Scientist: We have a nanobody and its target, a bacterial B12-binding N-terminal domain-containing protein.

Target sequence: MTDNDEIILADLNDEELVEQMHDDLYDGMQEEVVEGVKILLSRDWTPYDVLTKALVEGMTIVGIDFRDGILFVPEVLMAANAMKAGMVVLRPLLAETGAPRVGKAVIGTVKGDIHDIGKNLVSMMWRCWL

Starting design: QVQLVESGGGLVQAGGSLRLSCAASGRTMSINAMGWYRQAPGKQRELVAAITSRNRIQYGDFVKGRFTISRGNAKNTVYLQMNSLSVEDTAVYYCAAANRYLGARRIGRESNYDYWGQGTQVTVSS

In silico complex, binder last:
Amino acid sequence: MTDNDEIILADLNDEELVEQMHDDLYDGMQEEVVEGVKILLSRDWTPYDVLTKALVEGMTIVGIDFRDGILFVPEVLMAANAMKAGMVVLRPLLAETGAPRVGKAVIGTVKGDIHDIGKNLVSMMWRCWL
Amino acid sequence: QVQLVESGGGLVQAGGSLRLSCAASGRTMSINAMGWYRQAPGKQRELVAAITSRNRIQYGDFVKGRFTISRGNAKNTVYLQMNSLSVEDTAVYYCAAANRYLGARRIGRESNYDYWGQGTQVTVSS
């Protein structure tokens, strides 16, 4: 049975695309996450909004499932690598806009969930320049 | 472990409706997708409908708007409303559940489902 990977990201509206990016991040689909980042940027999303709404919120889902024992370290690393691939696109753009610390923004979002996610996930995201 | 119990199957006349229910018990807090598969005699098991904890839904191609999957108030129950039934819908209907998050690209793949019910027979008479 073939995977249902006929989803065309460019056909999705912003809300649908962000939801699909959360799914693709969770599944560790690096190329698809990068494509979604580029599409949102082409739709005049700021690099900061792409980072926070598509990538950081997507990693929150991963963190909850890691906390709950559904995911283990290998699965979390695959998702983190997909986020890292998206960050390769975003990091120079965040620097150009004068956005303050990318790490501070990511940590601030994760700190809102710290009681639910745990120290190890926060450390892992930091190591991926989150 | 998670246990799945289907109900609502039975005999129905063509054109009629049935509503299937599936209740999960055990370690249900880890369930992130549930769905229905069916198997007619001599055929491969095929997706009917699946739904994630974030309400992402996929239907099998044959459904064509006749069936609707929904979730109960908690993650541990799923329903399948089947309308406009035909003889070709006669099959054993199985509830399935996954203990990992499944996105739209993967929700229809049978191998991603970890837990399966014993099935409930649906028979559509002409």

How does the nanobody sit?

Colleague: It lies against a largely helical, acidic surface. Numbering sequentially along each chain, its CDR3 residues Arg105, Arg106 and Arg109 form salt bridges with target Asp24, Asp27 and Asp3 respectively, while its Tyr101 rests against target Asp23, Tyr26 and Ile61. From CDR2, Arg54 hydrogen-bonds to target His22, and Arg56 reaches target Gln20 and Asp23. All the structures and outcomes we discuss are computed, not measured.

Scientist: Before I order R105P, does it hurt binding?

Colleague: Yes, predicted binding suffers badly. Binder Arg105 pairs with target Asp24, lies against Ile7 and Met29, and shares a backbone hydrogen bond with Asn4. Proline has neither the charge nor a backbone NH, which may be why the variant finds no reliable pose.

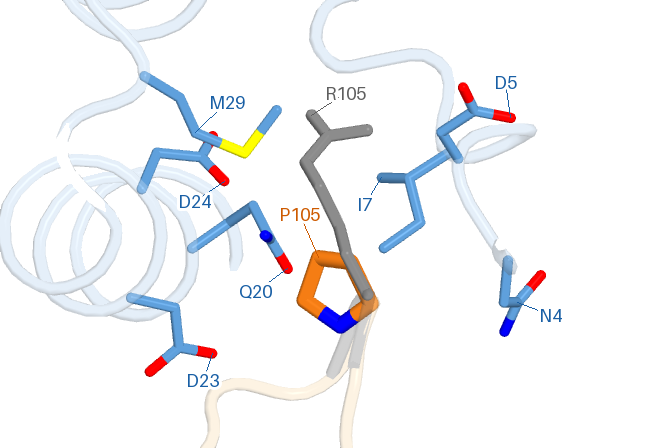
R105P overlaid on the earlier pose, with the old side chain gray, the new one orange and target residues, including Asn4, Ile7, Asp24 and Met29, blue. Here and below, any dashes link polar atoms that lie close in one sampled model; a bond that most other predictions lack is treated as absent in the text.

Scientist: Is N99S predicted to strengthen or weaken binding?

Colleague: Predicted to strengthen it, so it joins the parent sequence. Both asparagine and serine at this CDR3 position only graze target Ile70, and binder Tyr101 loses a backbone hydrogen bond to target Tyr26. The contacts don't explain the gain.

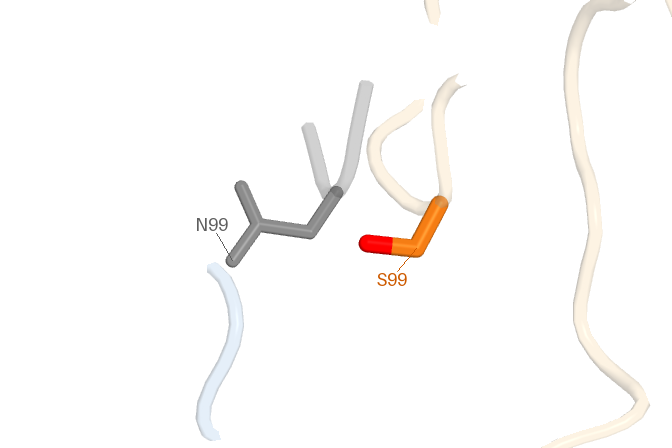
N99S, with no target residue near enough to draw.

Scientist: Would you label A104R a gain, a loss or neutral?

Colleague: A predicted loss. Either residue at this CDR3 position bonds to target Asp23 through its backbone, so the added charge earns no salt bridge. Binder Gln58 also loses a hydrogen bond to the backbone of target Thr2, which may contribute.

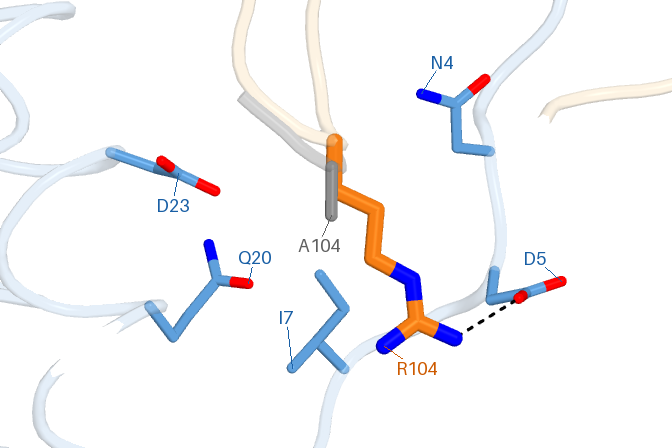
A104R beside target Asn4, Ile7, Gln20 and Asp23.

Scientist: Explain what Y101M does to binding.

Colleague: It greatly impairs predicted binding. In the parent sequence, Tyr101 hydrogen-bonds to target Asp23, nestles against Asp23, Tyr26 and Ile61, and bonds through its backbone to Asp65. Methionine keeps only the packing with target Tyr26, suggesting that a flexible chain cannot replace the ring and its hydroxyl.

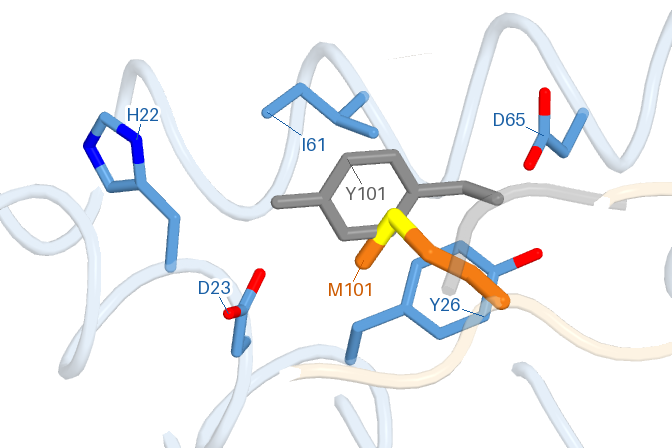
Y101M with target Asp23, Tyr26, Ile61 and Asp65.

Scientist: If I put R106K on the order sheet, will binding suffer?

Colleague: Yes, it is expected to. Lysine keeps the salt bridge to target Asp27 and packs against it, and binder Arg54 gains contact with target Ile61. However, binder Gln58 and Tyr101 lose their hydrogen bonds to target Thr2 and Asp65 respectively, so the cost may be indirect.

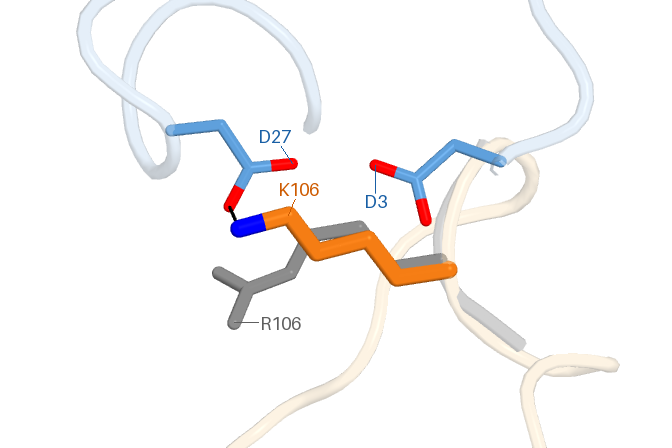
R106K near target Asp3 and Asp27.

Scientist: Does Y101N strengthen or weaken binding?

Colleague: It is predicted to weaken it sharply. Asparagine touches target Tyr26 and hydrogen-bonds to Asp65, but gives up Asp23 and Ile61. Binder Arg54 trades its bond with target His22 for a salt bridge with Asp23, and contacts with target Thr2 and Met29 disappear. The new polar contacts apparently cannot make up for the ring.

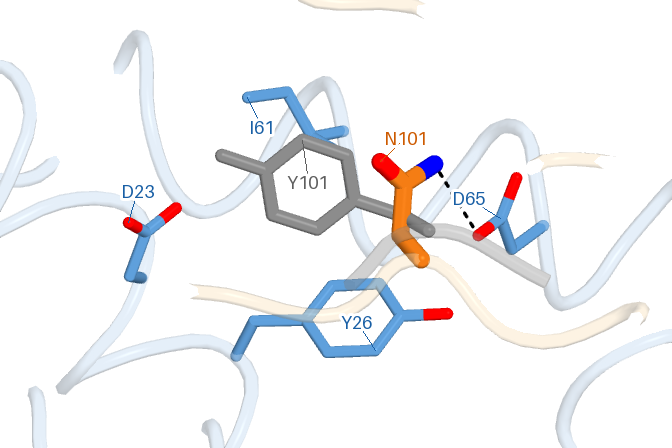
Y101N among target Asp23, Tyr26, Ile61 and Asp65.

Scientist: Gain, loss or neutral for R105Y?

Colleague: A large predicted loss, with no dependable placement on the target. Tyrosine could in principle cover target Ile7 and Met29 as arginine does, but it cannot form the salt bridge with Asp24. Bulk alone seems insufficient.

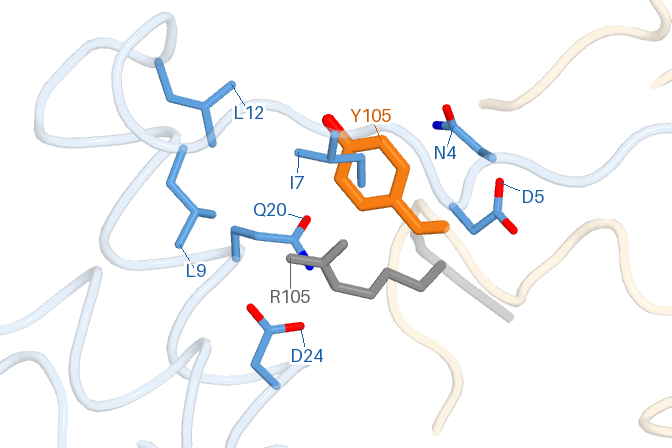
R105Y overlaid on the earlier pose, near target Asn4, Ile7, Leu9 and Asp24.

Scientist: What does R100V do?

Colleague: It severely impairs modelled binding. Arg100 in CDR3 only brushes target Tyr26, Asp65, Ile70 and Leu71, and valine makes no lasting contact. Its neighbor Tyr101 loses the backbone bond to target Asp65, so the arginine may support the loop's shape or complement the acidic surface.

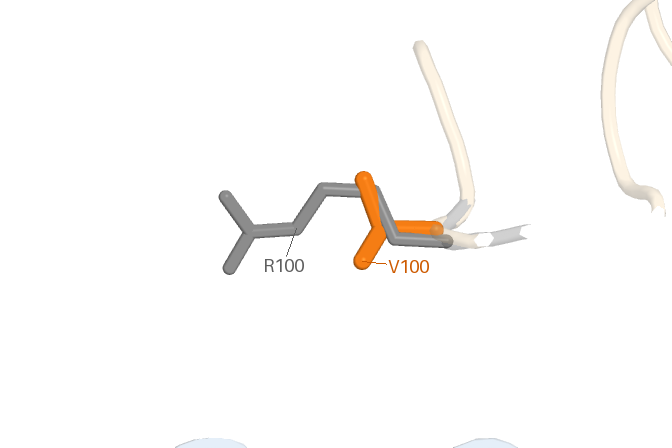
R100V, with the old binder overlaid on the new pose and no target residue near enough to draw.

Scientist: Before ordering Y101I, should I expect it to hurt?

Colleague: Yes, predicted binding suffers greatly, and the binder cannot be placed with confidence. Isoleucine is hydrophobic, but its side chain cannot hydrogen-bond to target Asp23, and its branched shape probably fits target Tyr26 and Ile61 less well than a flat ring.

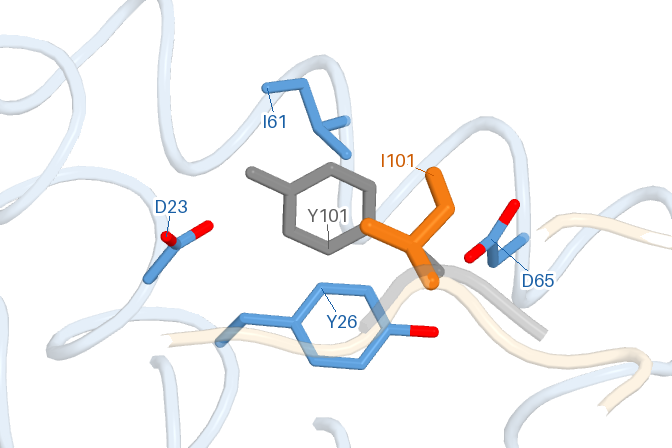
Y101I with target Asp23, Tyr26, Ile61 and Asp65.

Scientist: Is binding stronger or weaker with I57T?

Colleague: Predicted to be stronger, and the swap joins N99S in the parent sequence. Neither residue at this CDR2 position holds a contact with the target, and neighboring Arg56 loses its salt bridge to target Asp23. The interface offers no clear reason for the improvement.

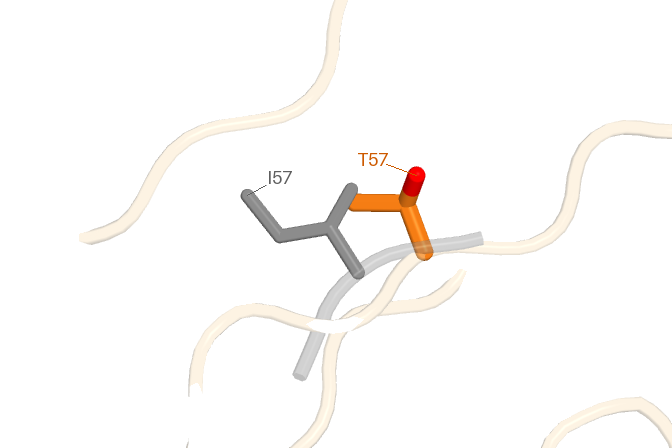
I57T, with no target residue close enough to show.

Scientist: How would you label A104I?

Colleague: A predicted gain, also carried into the parent sequence. Alanine's backbone bond to target Asp23 gives way to light contacts with Asn4, Ile7, Gln20 and Asp23, while binder Arg56 loses its bond to target Gln20. A branched nonpolar group may suit this spot better than tiny alanine or charged arginine, though such faint contacts leave that uncertain.

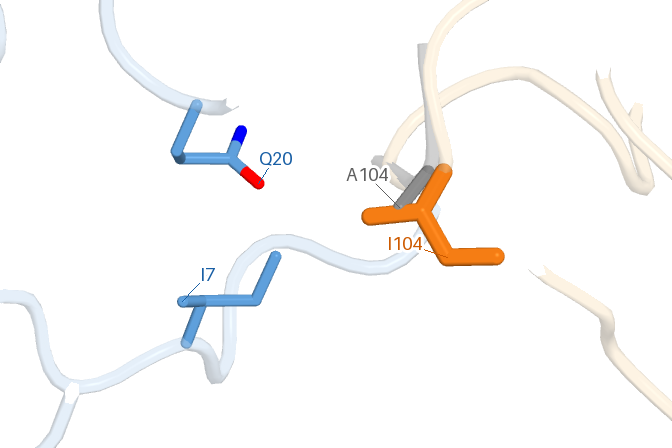
A104I beside target Ile7 and Gln20.

Scientist: Explain the effect of R109D.

Colleague: It leaves predicted binding about unchanged, and the parent sequence stays. Aspartate makes no stable contact, and binder positions 109 and 106 both lose their salt bridges to target Asp3. Those bridges, near the end of the target chain, seem to add little.

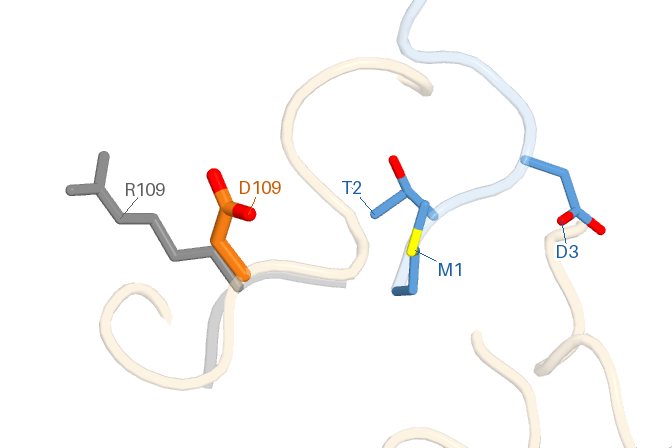
R109D near target Met1, Thr2 and Asp3.

Scientist: Would ordering R105H cost me binding?

Colleague: Yes, a great deal in the prediction, and no trustworthy pose emerges. Histidine is shorter than arginine and mostly uncharged, so it probably cannot lie along target Asn4, Ile7 and Met29 while pairing with Asp24.

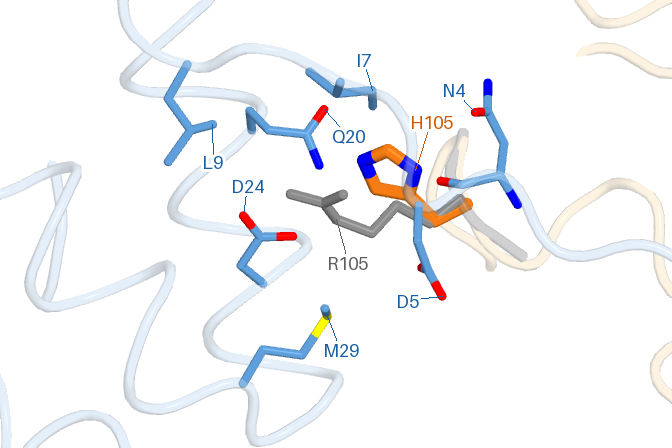
R105H overlaid on the earlier pose, with target Asn4, Ile7, Asp24 and Met29.

Scientist: Should Y101T strengthen or weaken binding?

Colleague: It is predicted to weaken it greatly. Threonine contacts target Tyr26 and hydrogen-bonds to Asp65, but loses Asp23 and Ile61. The pose shifts, binder Arg54 pairs with target Asp23, and both bridges to target Asp3 break. Like asparagine, threonine seems too small to fill tyrosine's place.

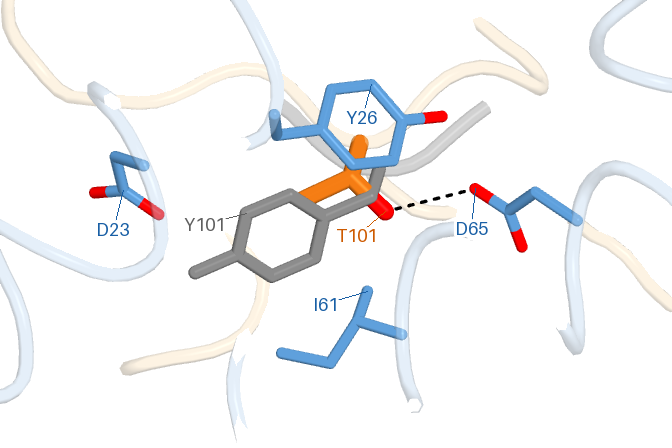
Y101T among target Asp23, Tyr26, Ile61 and Asp65.

Scientist: Is the R109Y trial a gain, a loss or neutral?

Colleague: Neutral, as computed, so the parent sequence keeps arginine. Tyrosine gives up the salt bridge to target Asp3 and finds no steady partner, again suggesting that this bridge is dispensable.

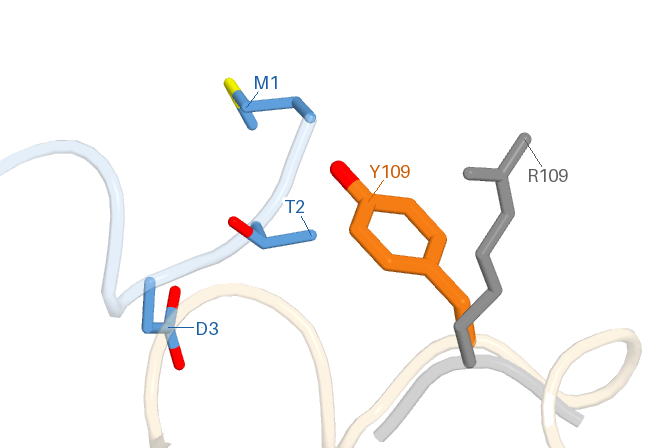
R109Y near target Met1, Thr2 and Asp3.

Scientist: Which design comes out best?

Colleague: I57T+N99S+A104I, which has a confidently modelled interface and is predicted to bind far better than the start.

Its sequence: QVQLVESGGGLVQAGGSLRLSCAASGRTMSINAMGWYRQAPGKQRELVAAITSRNRTQYGDFVKGRFTISRGNAKNTVYLQMNSLSVEDTAVYYCAAASRYLGIRRIGRESNYDYWGQGTQVTVSS

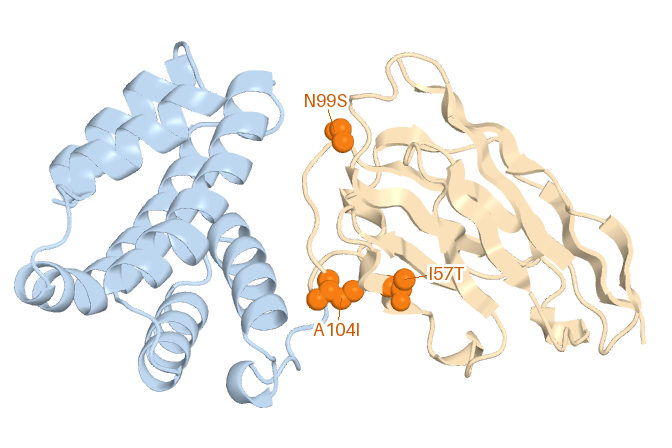
The final complex, with the target pale blue, the binder pale orange and the I57T, N99S and A104I side chains as orange spheres.

Scientist: So what does this target want from a binder?

Colleague: The predictions favor two CDR3 anchors. Tyr101 supplies a ring for target Tyr26 and Ile61 and a hydrogen bond for Asp23. Binder Arg105 supplies a long, positive side chain that crosses target Ile7 and Met29 and pairs with Asp24. Every replacement tried at either anchor fares far worse.

Elsewhere on the binder, they favor arginine over valine at 100 and over lysine at 106, and isoleucine at 104. Small, polar Thr57 and Ser99 help for reasons the contacts leave open, while 109 tolerates aspartate or tyrosine. They argue against disturbing the anchors, treating a lightly contacting residue like Arg100 as expendable, or adding arginine at 104 just because the target is acidic.